The binder covers a surface of the transposase IS200-like domain-containing protein from Marinifilaceae that spans a helix, neighboring strands and the loops around them. Charged side chains, many of them arginines, lie among aromatic and aliphatic ones. The binder is a 65-residue miniprotein that meets this surface with two helices.

Target sequence, which may be one domain of the protein: MKNRKSVRKPNHDYSEPGWYFITISTKEKEPFFGNIVDGEVQLSAIGKQAEKFWRNIAIYNKHVELGEFVIMPDHIHGIIGIVANRSDLAPGNRKDVAVGDYKDVALQRPYDTIKNQHMSSIAPKSGSLSVVIRSYKSALTKWCRQNGYFLFDWLPRFHDRIIRDQSEFDRIEEYIRKNPERYHTVRT

Starting binder: MEDLRRILADLADDIAEVAGEVRDMIESGDYEEEDLKDQIEFLGRLIPTYPDVYEFYEEEKAKEQ

Computed backbone of the complex, before any changes:
Amino acid sequence: MKNRKSVRKPNHDYSEPGWYFITISTKEKEPFFGNIVDGEVQLSAIGKQAEKFWRNIAIYNKHVELGEFVIMPDHIHGIIGIVANRSDLAPGNRKDVAVGDYKDVALQRPYDTIKNQHMSSIAPKSGSLSVVIRSYKSALTKWCRQNGYFLFDWLPRFHDRIIRDQSEFDRIEEYIRKNPERYHTVRT
Amino acid sequence: MEDLRRILADLADDIAEVAGEVRDMIESGDYEEEDLKDQIEFLGRLIPTYPDVYEFYEEEKAKEQ
Repeated sequence: MKNRKSVRKPNHDYSEPGWYFITISTKEKEPFFGNIVDGEVQLSAIGKQAEKFWRNIAIYNKHVELGEFVIMPDHIHGIIGIVANRSDLAPGNRKDVAVGDYKDVALQRPYDTIKNQHMSSIAPKSGSLSVVIRSYKSALTKWCRQNGYFLFDWLPRFHDRIIRDQSEFDRIEEYIRKNPERYHTVRT
Repeated sequence: MEDLRRILADLADDIAEVAGEVRDMIESGDYEEEDLKDQIEFLGRLIPTYPDVYEFYEEEKAKEQ
């Protein structure tokens, strides 16, 4: 079955809608999510939950579409589309990924900065990429703690790159799909 | 192949940007030690992606021949 998505190149500085290539990583390259056997990922219990929660991103975020993804032993690659009110996506600049968000991601707490009182009535826009990723990382960390996996930890921050056109989209999908076959240890 | 070259160039640019952020943190002196350590680790996870993507790129090029 073809998983074909329409990708729109930004004409100008549209900052929030877009398709993004995402990488998030475990701390210290720990292979919490499983291992590779014969070019295929054998997911651990944590890895199976990480996959389940990734699929739930689009269920709980109505402005998000999911593309291809893979749960690797020590990282996740995925394609995430941020949409406003349409099927179309436009790549934007990085206005929705602020430098100050790194500390919030690393803290693992609920977003209690709301208790610190918005000085304005403006809440963070629902569906922004960094909100989506932080929520996902928090949910898995919480599940891990509740289920006795106390050593699980994320490397703070994530890598993202806007996908500019259908050609890039198709190549990134293939890269993701072939990741297990091409896996190599980066420990040395 | 223009799209593959763009992807590789973007990754190199991202590596350079994160390296610059590490430099700026050190020069400012206004950082928590753990935050600097985490940022250096983030850079260290990004750098090996370049040869991995380059190798993928070479494989794709061979198929197009």

All structures and outcomes here are computational predictions, untested by experiment. Each variant is built on the current lead, the best design so far, and compared with it.

## Variant 1: R45Q

Binder Arg45, on helix 2, forms a salt bridge with target Asp74, hydrogen-bonds to the Thr26 and Asp74 backbones, and rests against Lys29 and Leu155. With R45Q, predicted binding is essentially unchanged, and arginine stays. Glutamine loses Asp74 but keeps the other contacts and hydrogen-bonds to target Ser25, while binder Glu41 pairs with target Lys27. These additions may offset the loss.

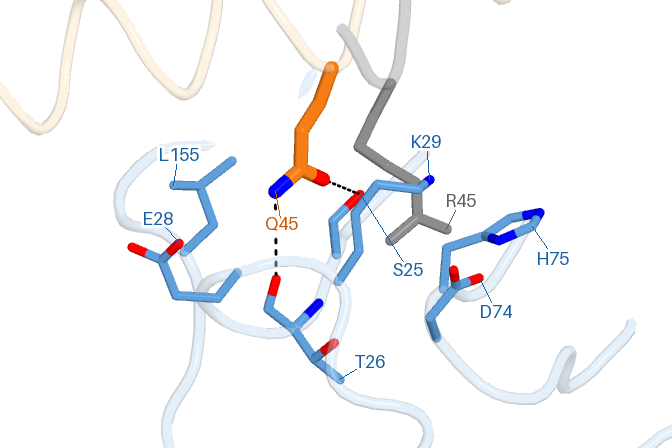
R45Q near target Ser25, Thr26 and Asp74, with the old side chain gray, the new one orange and target residues blue. In every panel, a dashed line is a polar contact in that particular model; some don't hold up in repeat predictions, and the text doesn't count them.

## Variant 2: D52Q

D52Q replaces a helix 2 aspartate that touches and hydrogen-bonds to target Tyr175 and holds Arg182 through a salt bridge and a backbone hydrogen bond. The variant is expected to be a weaker binder and is dropped. It cannot be placed reliably on the target, but a neutral amide would forfeit the charge pairing.

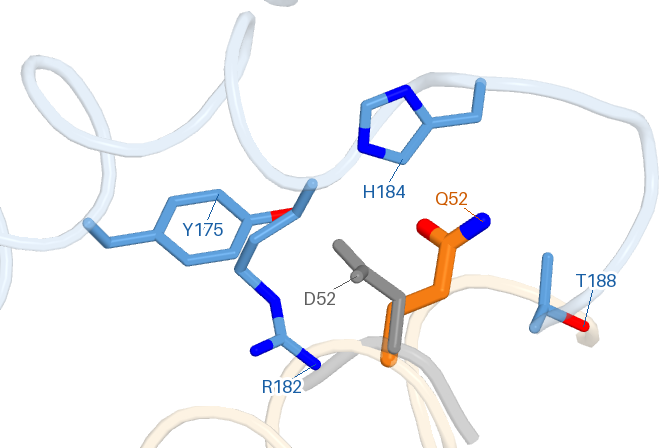
D52Q beside target Tyr175 and Arg182.

## Variant 3: R6W

On binder helix 1, Arg6 forms salt bridges with target Asp165 and Glu168 while lying against the like-charged Arg164. R6W brings a large predicted loss and is discarded. The binding geometry becomes uncertain, probably because a bulky, neutral ring suits this charged patch poorly.

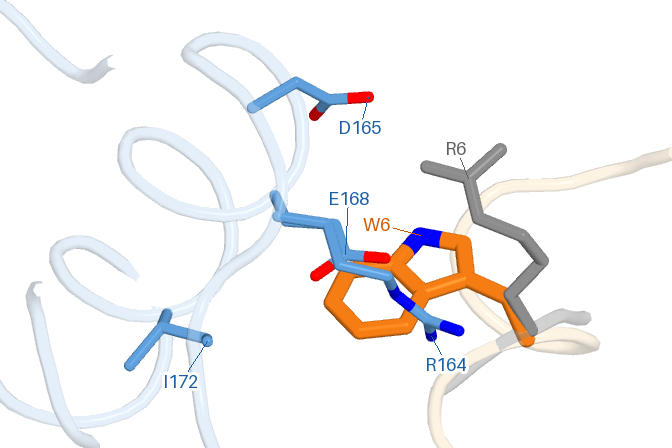
R6W superimposed on the earlier design's pose, with target Arg164, Asp165 and Glu168.

## Variant 4: V53M

V53M lengthens a helix 2 side chain that sits against target Tyr175. The edit is computed to be favorable and enters the current lead. Methionine has the same partner, so the contacts alone do not explain the gain, though its flexible chain may fit the ring more closely.

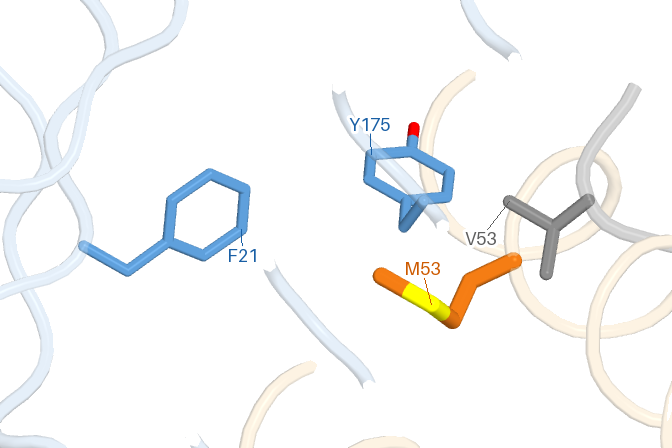
V53M with target Phe21 and Tyr175.

## Variant 5: L46N

Binder Leu46, on helix 2, leans on target His159. L46N is expected to reduce affinity, so leucine remains. Asparagine only grazes the histidine, and binder Phe56 loses target Arg182, although binder Glu17 reaches target Arg8. The polar amide likely gives up useful hydrophobic packing.

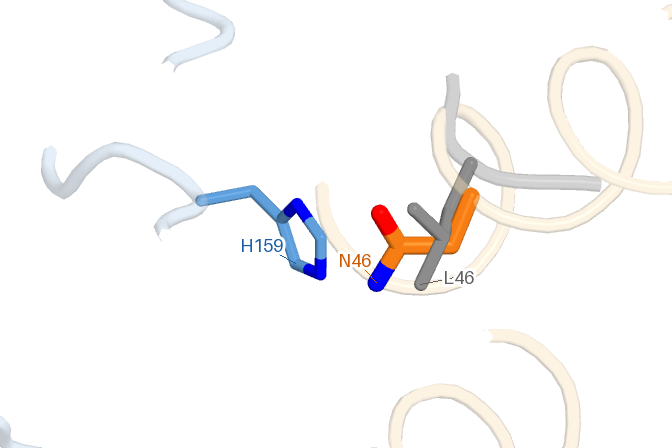
L46N next to target His159.

## Variant 6: F42I

F42I removes a helix 2 ring nestled among target Leu155, Arg157, Phe158 and His159. Predicted binding is much weaker, and the edit is rejected. No dependable arrangement of the complex emerges; a smaller, branched side chain presumably cannot cover the same surface.

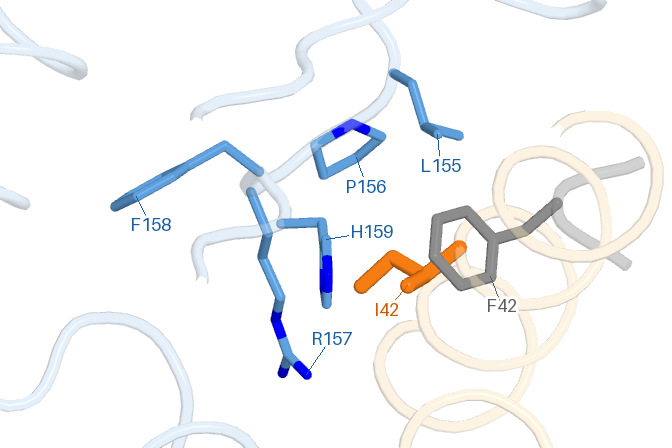
F42I among target Leu155, Arg157, Phe158 and His159.

## Variant 7: I26L and E60Q

I26L alters a helix 1 position without lasting target contact. E60Q neutralizes a helix 2 glutamate that pairs with target Arg171 but lies near Glu174. Together they yield a predicted gain, and both are carried forward. Binder Leu26 remains uninvolved in the interface, while Gln60 hydrogen-bonds to target Arg171. Relief of repulsion from Glu174 is plausible, although neither edit is tested alone.

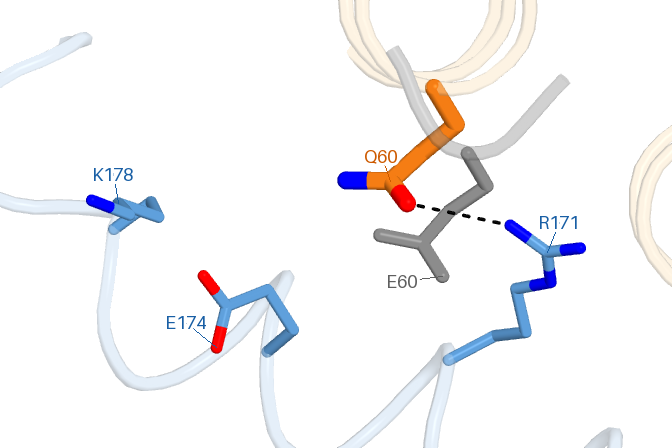
E60Q with target Arg171, Glu174 and Lys178.

## Variant 8: D13Y and E21F

In the current lead, helix 1 residues Asp13 and Glu21 form salt bridges with target Arg161 and Arg157, respectively. Combining D13Y and E21F is computed to be highly unfavorable, and neither is kept. The new contacts are uncertain. Lost charge pairing is a likely cause, but the blame cannot be divided.

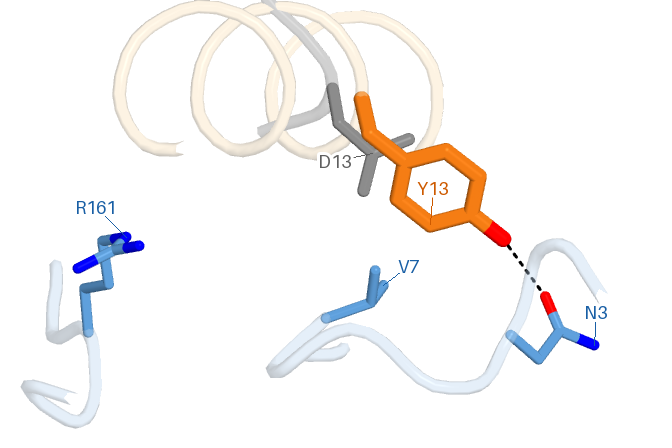
D13Y near target Val7 and Arg161.

## Variant 9: D52W

D52W puts a large ring in place of the aspartate that links target Tyr175 and Arg182. This variant is expected to be a far weaker binder and is set aside. Tryptophan lies against target Tyr183 instead, and binder Arg45 picks up target Ser25. Such packing apparently cannot replace the aspartate's polar bonds.

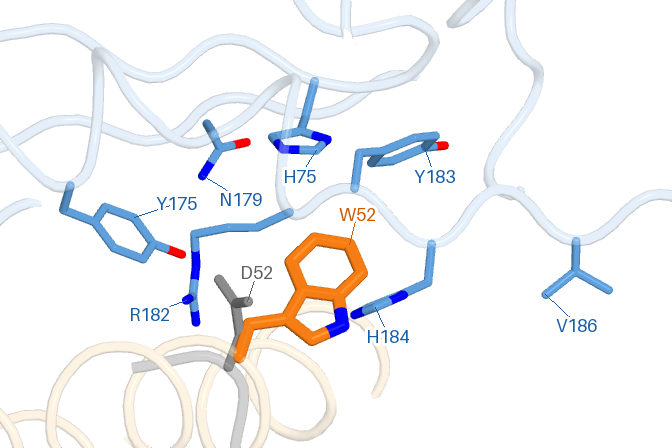
D52W with target Tyr175, Arg182 and Tyr183.

## Variant 10: E17D

E17D shortens a helix 1 glutamate that has no consistent target partner. Predicted binding stays about level, and the current lead is retained. Aspartate forms a salt bridge with target Lys9, which perhaps adds little because water competes for both charges.

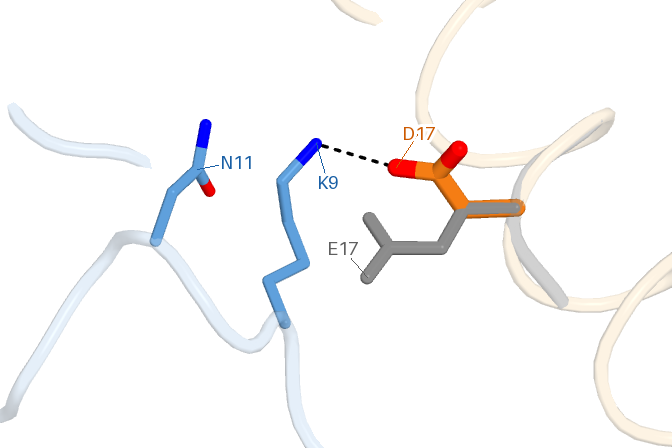
E17D near target Lys9 and Asn11.

## Variant 11: L46S and F56T

On binder helix 2, Leu46 contacts target His159, and Phe56 lies across target Glu174, Tyr175 and Arg182. L46S with F56T is expected to reduce affinity sharply, so both are dropped. The binder has no well-defined placement. Small hydroxyl side chains probably leave packing gaps, though their separate effects are unknown.

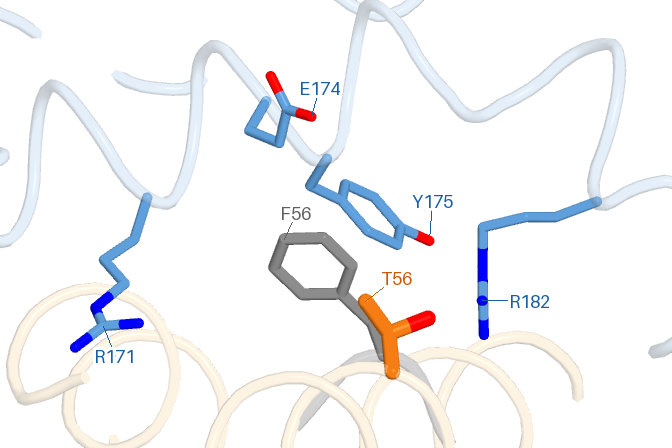
F56T overlaid on the earlier design's pose, with target Glu174, Tyr175 and Arg182.

## Variant 12: T49L

Binder Thr49, on helix 2, only brushes target Tyr175. With T49L, predicted binding is stronger, and the variant becomes the current lead. Leucine settles against the tyrosine, and binder Met53 now also meets target Phe21. Positions 49 and 53, a helical turn apart, may form a more continuous hydrophobic patch.

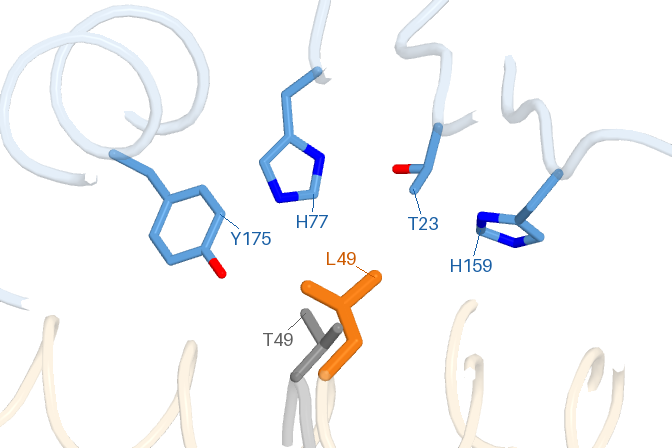
T49L among target Thr23, His77, His159 and Tyr175.

## Variant 13: R6K and F42Y

R6K changes the arginine paired with target Asp165 and Glu168, and F42Y adds a hydroxyl to the ring contacting target Leu155, Arg157, Phe158 and His159. The result is a large predicted loss, and neither edit is adopted. Lysine loses the salt bridges and scarcely reaches Arg164 and Glu168. Tyrosine hydrogen-bonds to the Phe158 backbone but leaves His159. Binder Leu49 and Met53 also lose target Tyr175 and Phe21, respectively. Either edit could be responsible, suggesting that preserving charge and aromaticity is not enough.

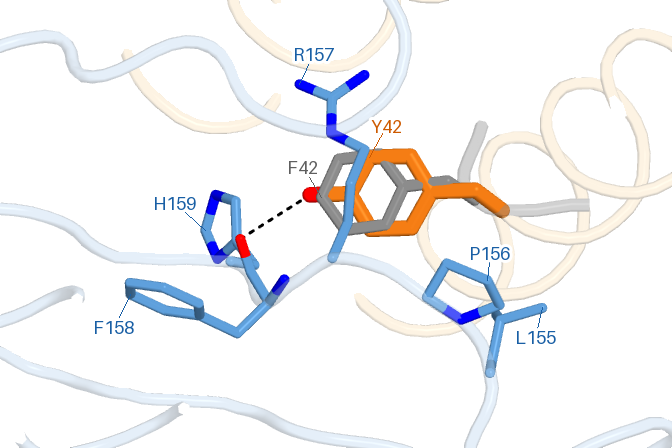
F42Y with target Leu155, Phe158 and His159.

## Variant 14: I7N and F56N

Binder Ile7, on helix 1, touches target Glu168 and Ile172, while binder Phe56 now contacts target Glu174, Tyr175, Lys178 and Arg182. Predicted binding is far weaker with I7N and F56N, which are discarded. The modelled complex is unreliable. Loss of nonpolar surface at either or both sites is a reasonable explanation.

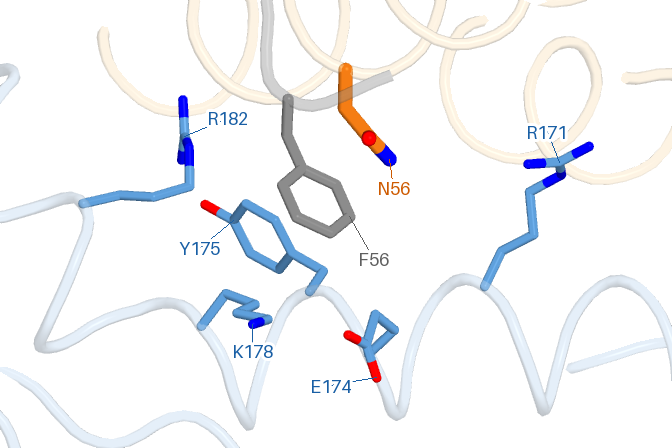
F56N placed on the earlier design's pose, with target Glu174, Tyr175, Lys178 and Arg182.

## Variant 15: D52L

D52L swaps the aspartate bonded to target Tyr175 and Arg182 for a similarly shaped hydrocarbon. It is computed to be strongly unfavorable, and aspartate stays. Leucine merely rests on Arg182. Binder Leu49 and Met53 lose target Tyr175 and Phe21, respectively, while binder Arg45 and Glu59 gain target Ser25 and Lys178. With glutamine and tryptophan also disfavored, the carboxylate itself appears to matter.

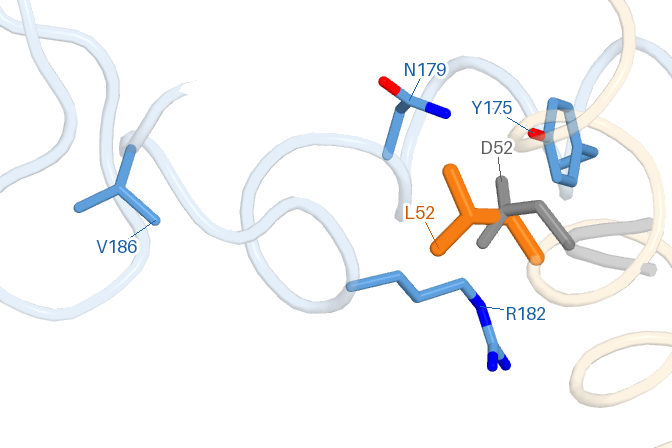
D52L beside target Tyr175 and Arg182.

## Variant 16: L11N and D14Y

On binder helix 1, Leu11 skims target His159, while binder Asp14 touches and hydrogen-bonds to that histidine and pairs with target Arg161. L11N plus D14Y gives a predicted loss and is not retained. Asparagine remains marginal, and tyrosine contacts His159 without either polar bond. Binder Asp10 loses its backbone hydrogen bond with target Arg161, although binder Ile7 gains contact there. The thinner polar network may be the cause, but L11N could contribute.

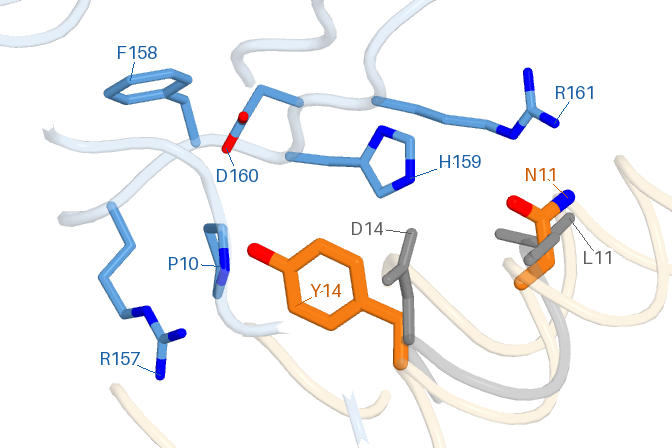
D14Y and L11N near target His159 and Arg161.

## Variant 17: M53V

M53V restores the starting valine where methionine now touches target Phe21 and Tyr175. The reversal is expected to reduce affinity greatly, so methionine remains. Valine keeps only Tyr175. Methionine's reach likely matters, perhaps more so with binder Leu49 alongside it.

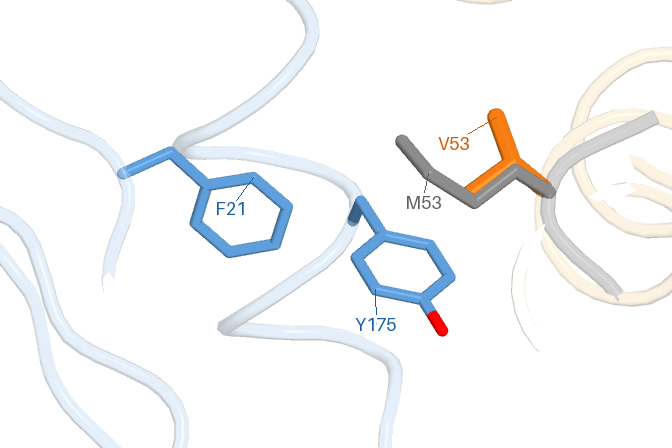
M53V with target Phe21 and Tyr175.

## Variant 18: P48E

P48E replaces a helix 2 proline that makes no sustained target contact. The edit is expected to enhance affinity and is kept. Glutamate forms a salt bridge with target Lys29, and binder Arg45 gains contact with target Ser25. Both the charge pairing and the removal of a helix-distorting proline may help.

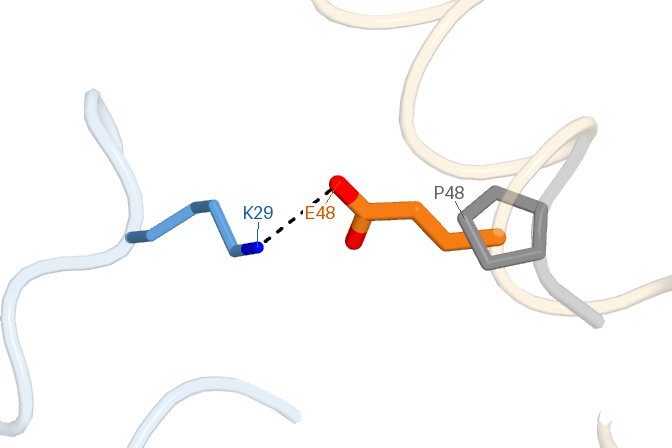
P48E beside target Lys29.

## The resulting design

The best design overall carries I26L, P48E, T49L, V53M and E60Q. It is expected to be a much stronger binder than the start, and its interface is predicted with confidence.

Final binder: MEDLRRILADLADDIAEVAGEVRDMLESGDYEEEDLKDQIEFLGRLIELYPDMYEFYEEQKAKEQ

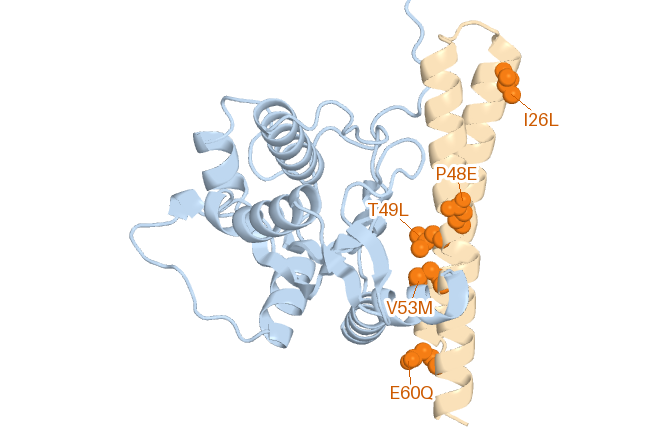
The whole final complex, with the target pale blue, the binder pale orange and side chains that differ from the start as orange spheres.

The predictions favor hydrophobic packing in two places: binder Phe42 and Leu46 around target His159, and binder Met53 and Phe56 against target Tyr175. Leucine is also preferred to threonine at binder position 49, although its Tyr175 contact, like that of Met53 with target Phe21, is absent from the final model. Support for binder Phe56 and Ile7 comes only from contacts and paired edits.

Around these patches, matched polar groups are favored: binder Asp52 for target Tyr175 and Arg182, binder Arg6 for target Asp165 and Glu168, and binder Glu48 for target Lys29. Paired edits also suggest keeping the helix 1 acids facing target Arg157 and Arg161, and neutral binder Gln60 near target Glu174. Binder positions 17 and 45 tolerate aspartate and glutamine, respectively. The predictions argue against making the packing residues smaller or polar, removing the carboxylate at position 52, and trading salt bridges for aromatic bulk.